# Design review: a nanobody against a bacterial YigZ family protein

The target was a YigZ family protein from bacteria.

Target sequence: MTPITKPAEFQVTEQRSRFLAEARPAASLDEIKGVVAAKRKKLRKANHHVWACRFHDDQGRLVEQARDDGEVGRPGMALLELLRHEDLEGMLIVSRIFGGVKLGPGGVKRAFRAAAQGALGKLGARR

Starting nanobody, numbered sequentially along the chain: EVQLVESGGGLVQAGESLRLSCAASGSISKFLIVGWYRQPPGKQREGVAAIFIDGTTFYAESVKGRFAISKANAKNTVYLQMNSLRPEDTAVYYCKVFYKLRDYWGQGTQVTVSS

Here is the predicted structure of the unmutated complex.
């Protein structure tokens, strides 16, 4: 399992909604609560903060959580699946600023996943 | 370790088409992101197109509607179909794979579009 060691960000726009993704280190639920709270404070226009995490606690137990924060389409699980696929330790968080056009559940899920995939892609930097 | 070999570059006239290929040494179905980048003469390398593991695609604005990225999992190959080529598409084109927090790059293939 490879730890995420630095933050990386990516944004997609879909049907005028903005999806602001961050991949970052995380090793405790308290740390994650702080990150989510900071996102809510900083991104006041965001309607939803969807996140997932995957890490080992201080007793060596695997902790995995996913949160939809009221979004449709179970985008939290889609983020957790990305962390599992890449065998990563850390968190993904994607904040949505609603753009006035509704996406169906599949469109919502795809947009959250696309933003998070883009953020992960920034971690492979050759630059 | 992922090895990538691009092919299909060359000299063409404006308005013509080319298809670039990128052959991978491993199974492309497992890579989170596969993409094409280009470096125009005297300019920095820029993203052109990407295809994610779930089939989602992204394109630079300058190539939308003209270029199409695709993959053939059975052939371990990613393609860039380039239609309606313009002189400003002249560049060295690179294939890139992102997998397990690492970038892997091909050697590049030259595309030259004459007016």
């Amino acid at each position: 399992m490879t730890p995420i060691t630095k933050p990386a960000e990516f944004q997609v726009t879909e049907q005028r909604s903005r999806f602001l993704a961050e991949a970052r280190p995380a090793a405790s639920l308290d740390e994650i609560k702080g990150v989510v709270a900071a996102k809510r404070k900083k991104l006041r226009k965001a309607n939803h903060h969807v996140w997932a995490c995957r890490f080992h606690d201080d007793q060596g137990r695997l902790v995995e959580q996913a949160r939809d924060d009221g979004e449709v389409g179970r985008p939290g699980m889609a983020l957790l699946e990305l962390l599992r696929h890449e065998d990563l330790e850390g968190m993904l968080i994607v904040s949505r600023i609603f753009g006035g056009v509704k996406l169906g559940p599949g469109g919502v899920k795809r947009a959250f996943r696309a933003a998070a995939q883009g953020a992960l892609g920034k971690l492979g930097a050759r630059r | 370790e992922v090895q990538l070999v691009e092919s299909g570059g060359g000299l063409v006239q404006a308005g013509e088409s080319l298809r670039l290929s990128c052959a991978a040494s491993g199974s492309i179905s497992k890579f989170l992101i596969v993409g094409w980048y280009r470096q125009p003469p005297g300019k920095q390398r820029e993203g052109v197109a990407a295809i994610f593991i779930d089939g989602t695609t992204f394109y630079a604005e300058s190539v939308k509607g003209r270029f199409a990225i695709s993959k053939a999992n059975a052939k371990n190959t990613v393609y860039l179909q380039m239609n309606s080529l313009r002189p400003e598409d002249t560049a060295v084109y690179y294939c890139k794979v992102f997998y397990k927090l690492r970038d892997y790059w091909g050697q590049g293939t030259q595309v030259t579009v004459s007016s």

All structures and outcomes were computed rather than measured, with each effect judged by comparing how predicted interfaces scored.

## CDR2 against the target's helices and strand

Step 1 made the binder mutation I53->Y in CDR2, where isoleucine had rested against target H85. The variant ranked worse than its parent, the starting design, and was dropped. Tyrosine kept the H85 contact and added a backbone hydrogen bond to target Q117, so the contacts did not explain the decline.

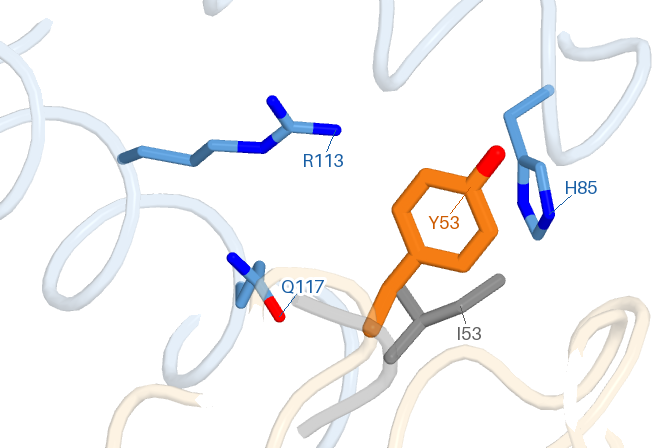
I53->Y near target H85, R113 and Q117, with the old side chain in gray, the new one in orange and target residues in blue. Throughout, dashed lines are the polar contacts of just the one model drawn; the text goes by what most predictions agree on, which may be fewer bonds.

Step 2 tried F58->I, replacing a CDR2 ring that touched target V12 and A114. It scored below the parent and was set aside. Isoleucine met target F10 instead, and its smaller, branched side chain probably covered this surface less well than a flat ring.

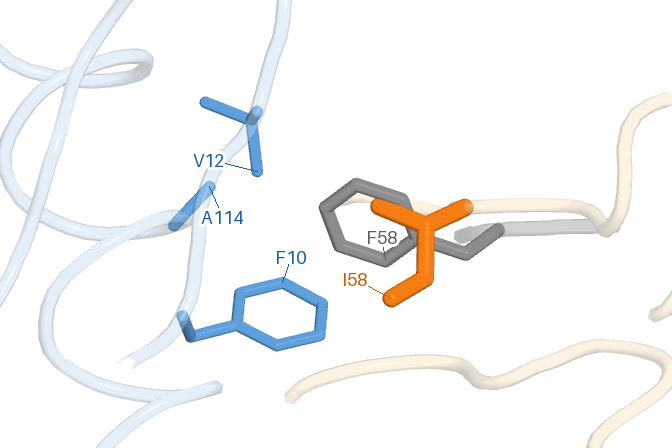
F58->I beside target F10, V12 and A114.

## The surface around target L120

Step 3 introduced F98->R in CDR3, where phenylalanine lay against target L120, G121 and G124. The variant outperformed the parent in silico and took its place. Arginine hydrogen-bonded to the backbone of target L120 and L123, plausibly because the end of a helix offers free carbonyl oxygens. Binder L101 also gained packing and a backbone hydrogen bond with target R126, although binder R102 came near that residue's like charge. Binder F52 lost contact with target A114, as did binder D103 with target G124.

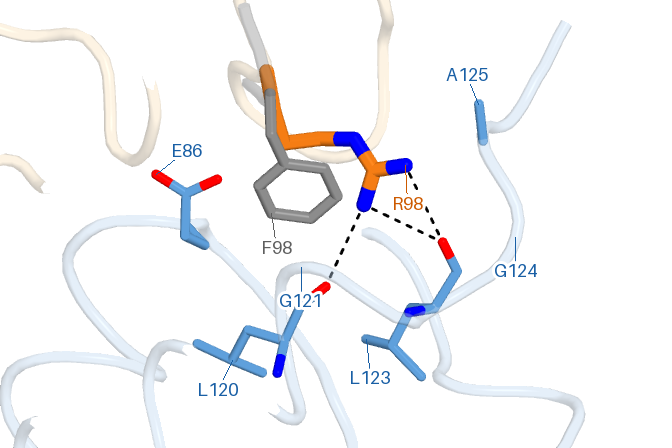
F98->R among target E86, L120, G121, L123, G124 and A125.

In step 4, L32->T shortened a CDR1 side chain that sat against target E86 and L120. It ranked far worse and was discarded. No reliable binding pose emerged, but threonine may have been too short and polar to cover L120.

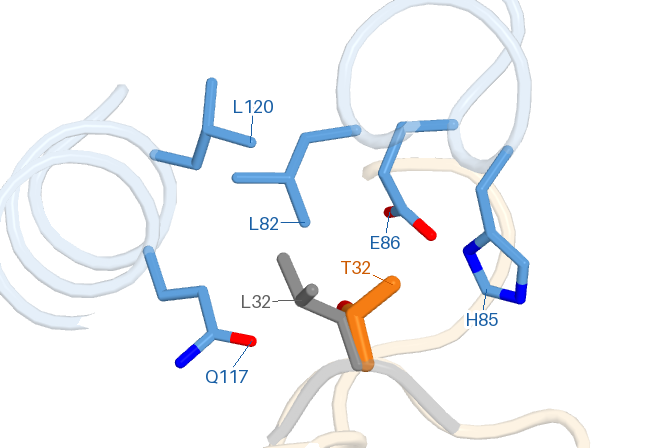
L32->T laid onto the parent's pose, near target E86, Q117 and L120.

Step 5 tested L101->A in CDR3. The leucine had touched target T2, L88, L123 and R126, and its backbone bonded to that of R126. The mutation was predicted to diminish binding and was not kept. Alanine retained T2 and the R126 bond and added a backbone hydrogen bond to target E86, but lost its other packing, while binder K100 stopped packing against E86. Leaving the two target leucines uncovered was the likely cost.

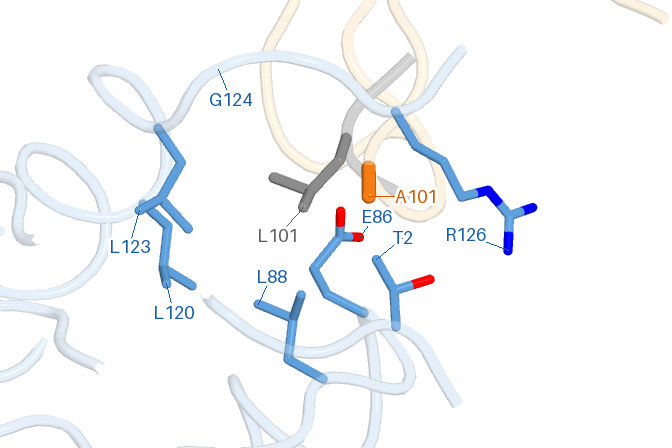
L101->A with target T2, E86, L88, L123 and R126.

Step 6 made F52->H in CDR2, where the ring lay over target Q117 and G118. It scored far below the parent, which stayed. The complex could not be modelled with confidence. Glycine leaves a flat patch on a helix, which may have suited phenylalanine better than a smaller, polar ring.

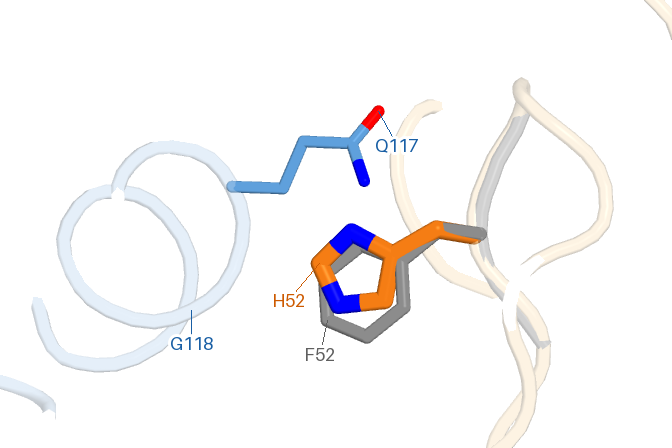
F52->H overlaid on the parent's pose, beside target Q117 and G118.

Step 7, R98->T, replaced the arginine bonded to the backbone of target L120 and L123. The variant was far inferior by the score, so arginine remained. Its placement was uncertain, and threonine presumably could not reach those backbone groups.

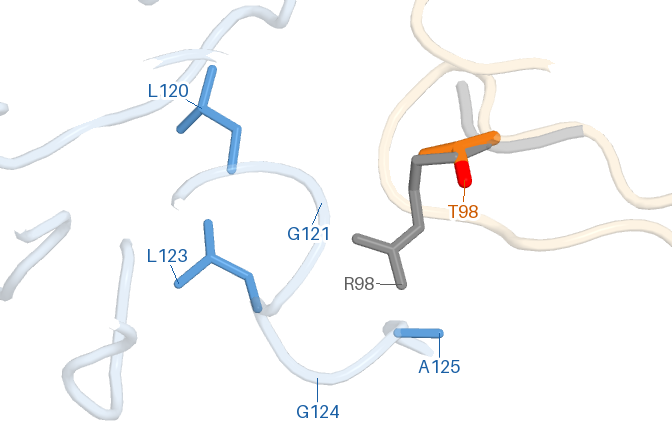
R98->T in the parent's pose, with target L120, G121 and L123 to A125.

## Contacts at target F10, H85, L88 and G121

Step 8 tried F58->Y at a ring that by then touched target F10 and V12. It ranked better and became the parent. Tyrosine packed against F10 alone, and binder D54 lost its salt bridge to target R113. Since isoleucine had also reached F10, an aromatic ring seemed to matter, but the contacts did not show why tyrosine surpassed phenylalanine.

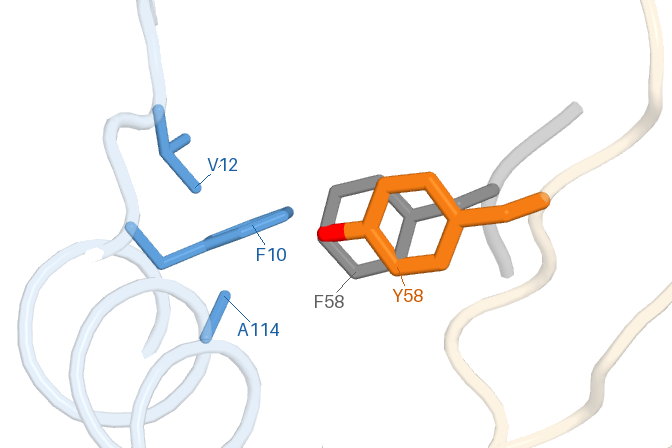
F58->Y beside target F10, V12 and A114.

Step 9 made L101->V, at the leucine that still contacted target T2, L88, L123 and R126. The variant underperformed by a wide margin in silico and was dropped. It gave no dependable pose. Like alanine, valine probably lacked leucine's reach, and its branching next to the backbone may also have disturbed the hydrogen bond with R126.

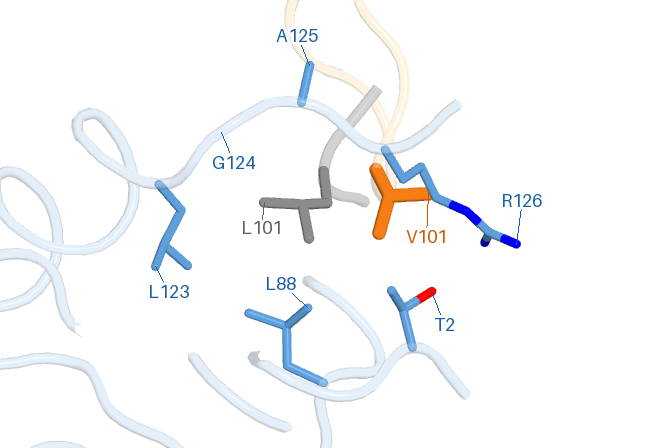
L101->V laid onto the parent's pose, near target T2, L88, L123 and R126.

In step 10, K30->N changed a CDR1 residue whose backbone hydrogen-bonded to target H85. It scored about level with the parent, and lysine was retained. Asparagine made the same bond, suggesting that the side chain mattered little here.

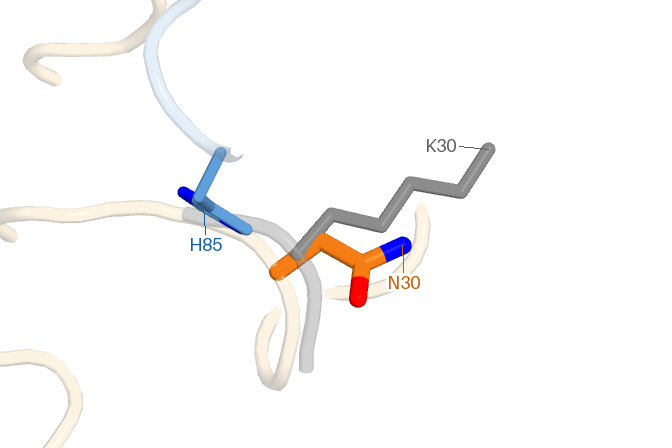
K30->N next to target H85.

Step 11 introduced I33->E in CDR1, where isoleucine leaned on target G121. It ranked far worse and was rejected. The binder could not be placed reliably, perhaps because a carboxylate pressed against glycine would shed water without gaining a charged partner.

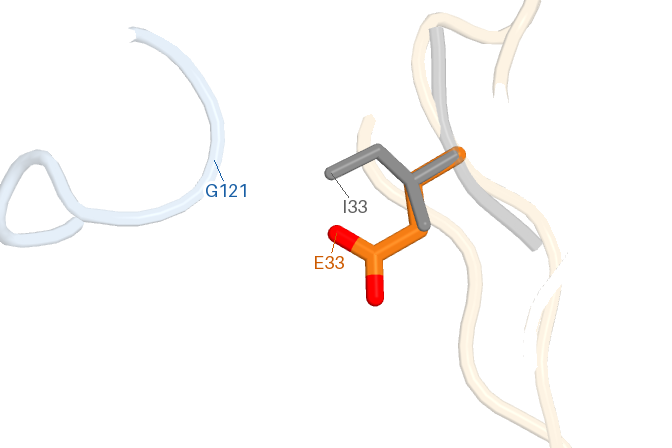
I33->E overlaid on the parent's pose, by target G121.

## CDR3 between target H85 and the C-terminal loop

Step 12 tested Y99->R, at a tyrosine that only grazed target H85 and E86. The mutation was predicted to boost binding and was carried forward. Arginine formed a hydrogen bond to H85, so its long, flexible side chain apparently turned a marginal contact into a specific one. The nearby acidic E86 may also have favored a positive charge.

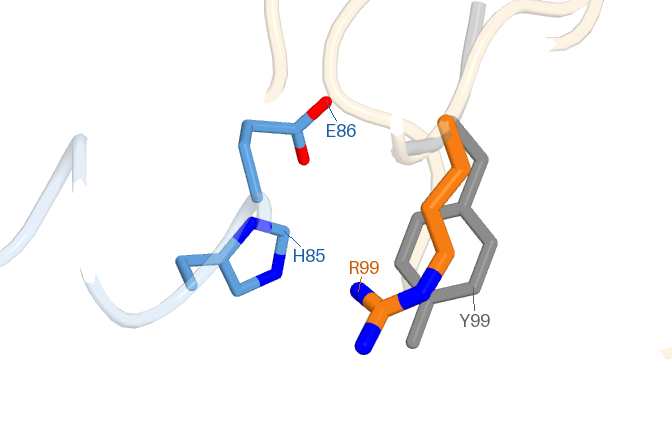
Y99->R beside target H85 and E86.

Step 13 made R98->L. In this parent, the arginine bonded to the backbone of target L123 and touched target A125. The variant scored far below the parent and was discarded. No trustworthy pose was obtained, but leucine's side chain cannot donate hydrogen bonds, and hydrophobic bulk seemed a poor substitute.

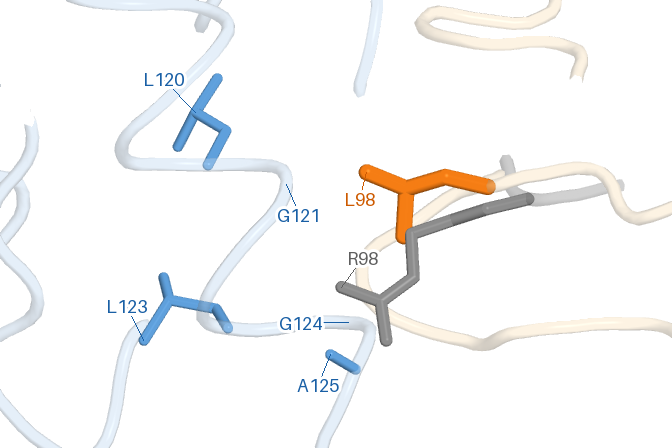
R98->L in the parent's pose, with target L120, G121 and L123 to A125.

Step 14 repeated R98->T, now alongside binder Y58 and R99, replacing the same contacts with target L123 and A125. It again ranked far worse and was not kept. The pose was unresolved, and the intervening mutations apparently had not made the arginine dispensable.

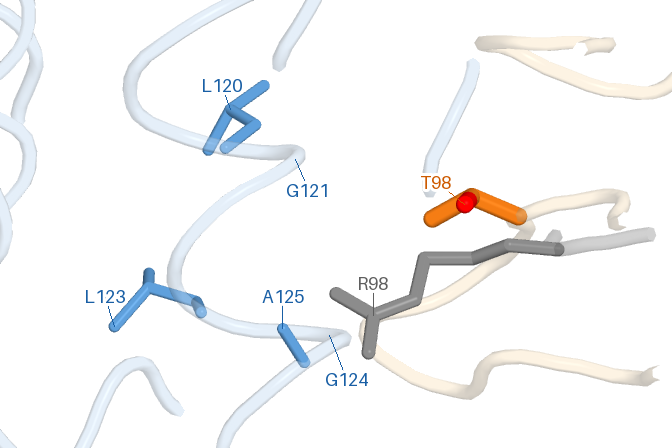
R98->T laid onto the parent's pose, near target L120, G121 and L123 to A125.

In step 15, D103->Q altered an aspartate lying against target A125. The variant was far inferior by the score, and the parent stood. It had no well-defined pose, and the A125 contact alone did not explain so large an effect. The negative charge may have helped to organize a CDR3 rich in basic residues.

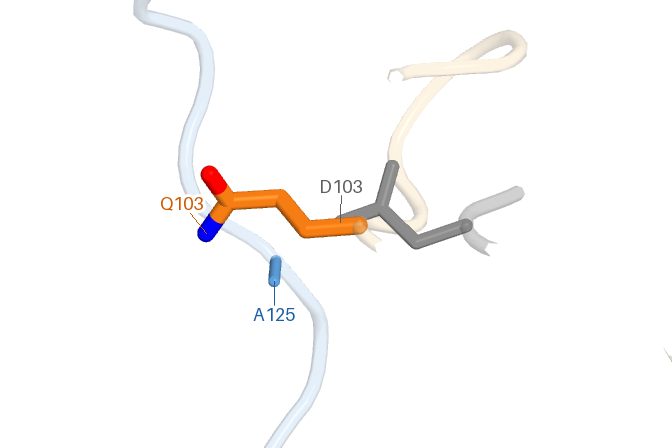
D103->Q overlaid on the parent's pose, next to target A125.

## The polar surface at target H85 to D87 and Q117

Step 16 tried I53->G, removing the side chain that rested on target H85. It underperformed heavily in silico and was dropped. Glycine made no consistent contact, and binder F52 lost target G118, although binder Y58 gained a hydrogen bond to the backbone of target A114 and binder L101 touched target T2. Lost packing and a looser CDR2 were plausible causes, consistent with the milder decline for tyrosine, which had kept H85.

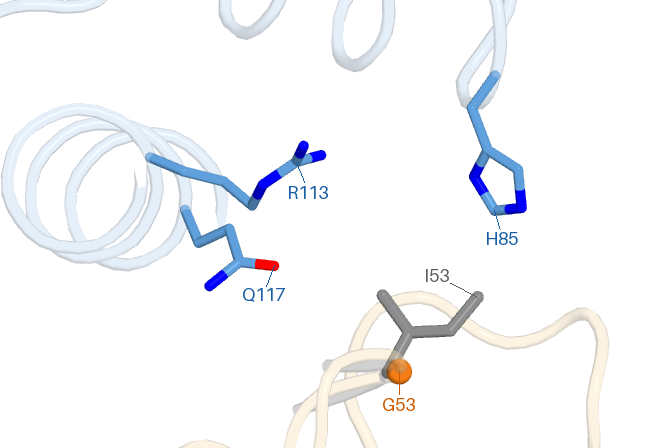
I53->G near target H85, R113 and Q117.

Step 17 made K100->Y in CDR3, where lysine lay along target E86 and D87 and bonded through its backbone to E86. It scored far below the parent and was rejected. Tyrosine preserved all those contacts, and binder L101 gained target T2, so contacts alone gave no explanation. The likeliest cost was the loss of a positive charge beside two acidic residues.

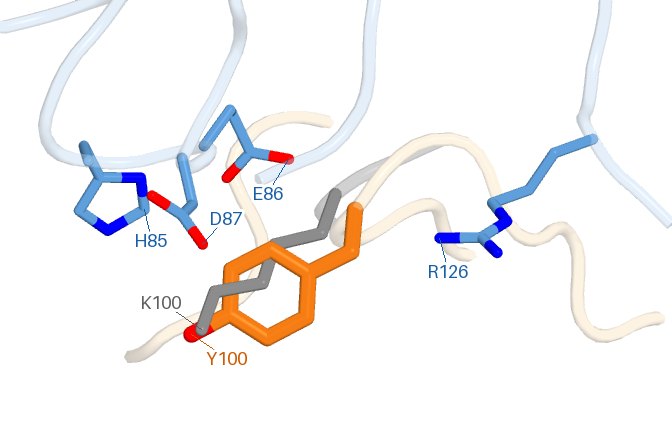
K100->Y with target H85, E86, D87 and R126.

Step 18 introduced D54->T in CDR2, where aspartate hydrogen-bonded to target Q117. It ranked worse, so aspartate stayed. Threonine packed against target R113 without the Q117 bond, probably a poor trade that also removed a negative charge near that arginine.

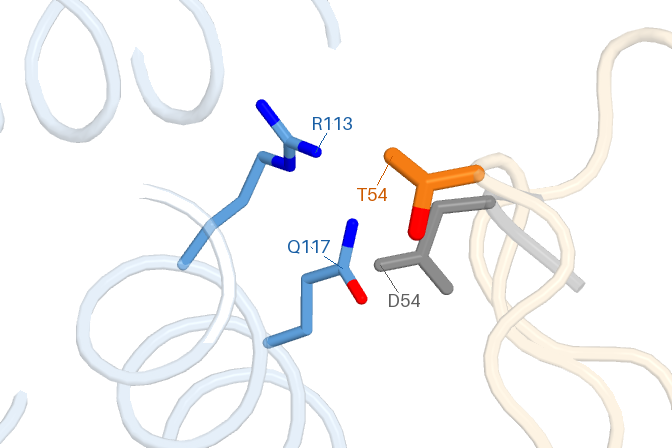
D54->T beside target R113 and Q117.

## The whole interface

The best design carried F58->Y, F98->R and Y99->R. It ranked far better than the start, and its interface was predicted with confidence.

Final nanobody: EVQLVESGGGLVQAGESLRLSCAASGSISKFLIVGWYRQPPGKQREGVAAIFIDGTTYYAESVKGRFAISKANAKNTVYLQMNSLRPEDTAVYYCKVRRKLRDYWGQGTQVTVSS

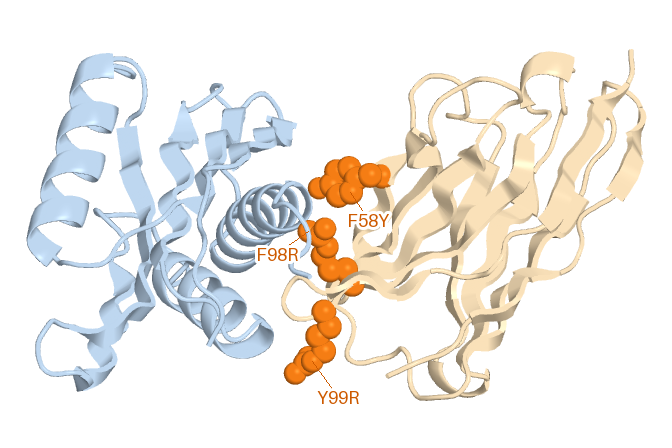
The final complex, with the target in pale blue, the binder in pale orange and side chains that differ from the start as orange spheres.

The predictions favored a binder with long, basic side chains in CDR3: R98 to reach the target backbone at L123, R99 to hydrogen-bond to target H85, and K100 beside target E86 and D87. Next to these, they favored leucine at binder position 101 to cover target L88 and L123 while pairing with the backbone of R126.

In the other loops, they favored hydrophobic or aromatic packing, with binder L32 on target L120, I33 on G121, F52 on Q117 and G118, I53 on H85, and Y58 on F10. Aspartate was preferred at binder positions 54 and 103, though each was compared with only one alternative, while position 30 tolerated asparagine.

By these predictions, the changes to avoid were shortening the binder's packing side chains at 32, 53 and 101, placing polar or charged groups against the target's helical glycines, and giving up the ring at 58, the arginine at 98 or the positive charge at 100. A bulkier tyrosine did not help at 53 or 100, even with the existing contacts preserved.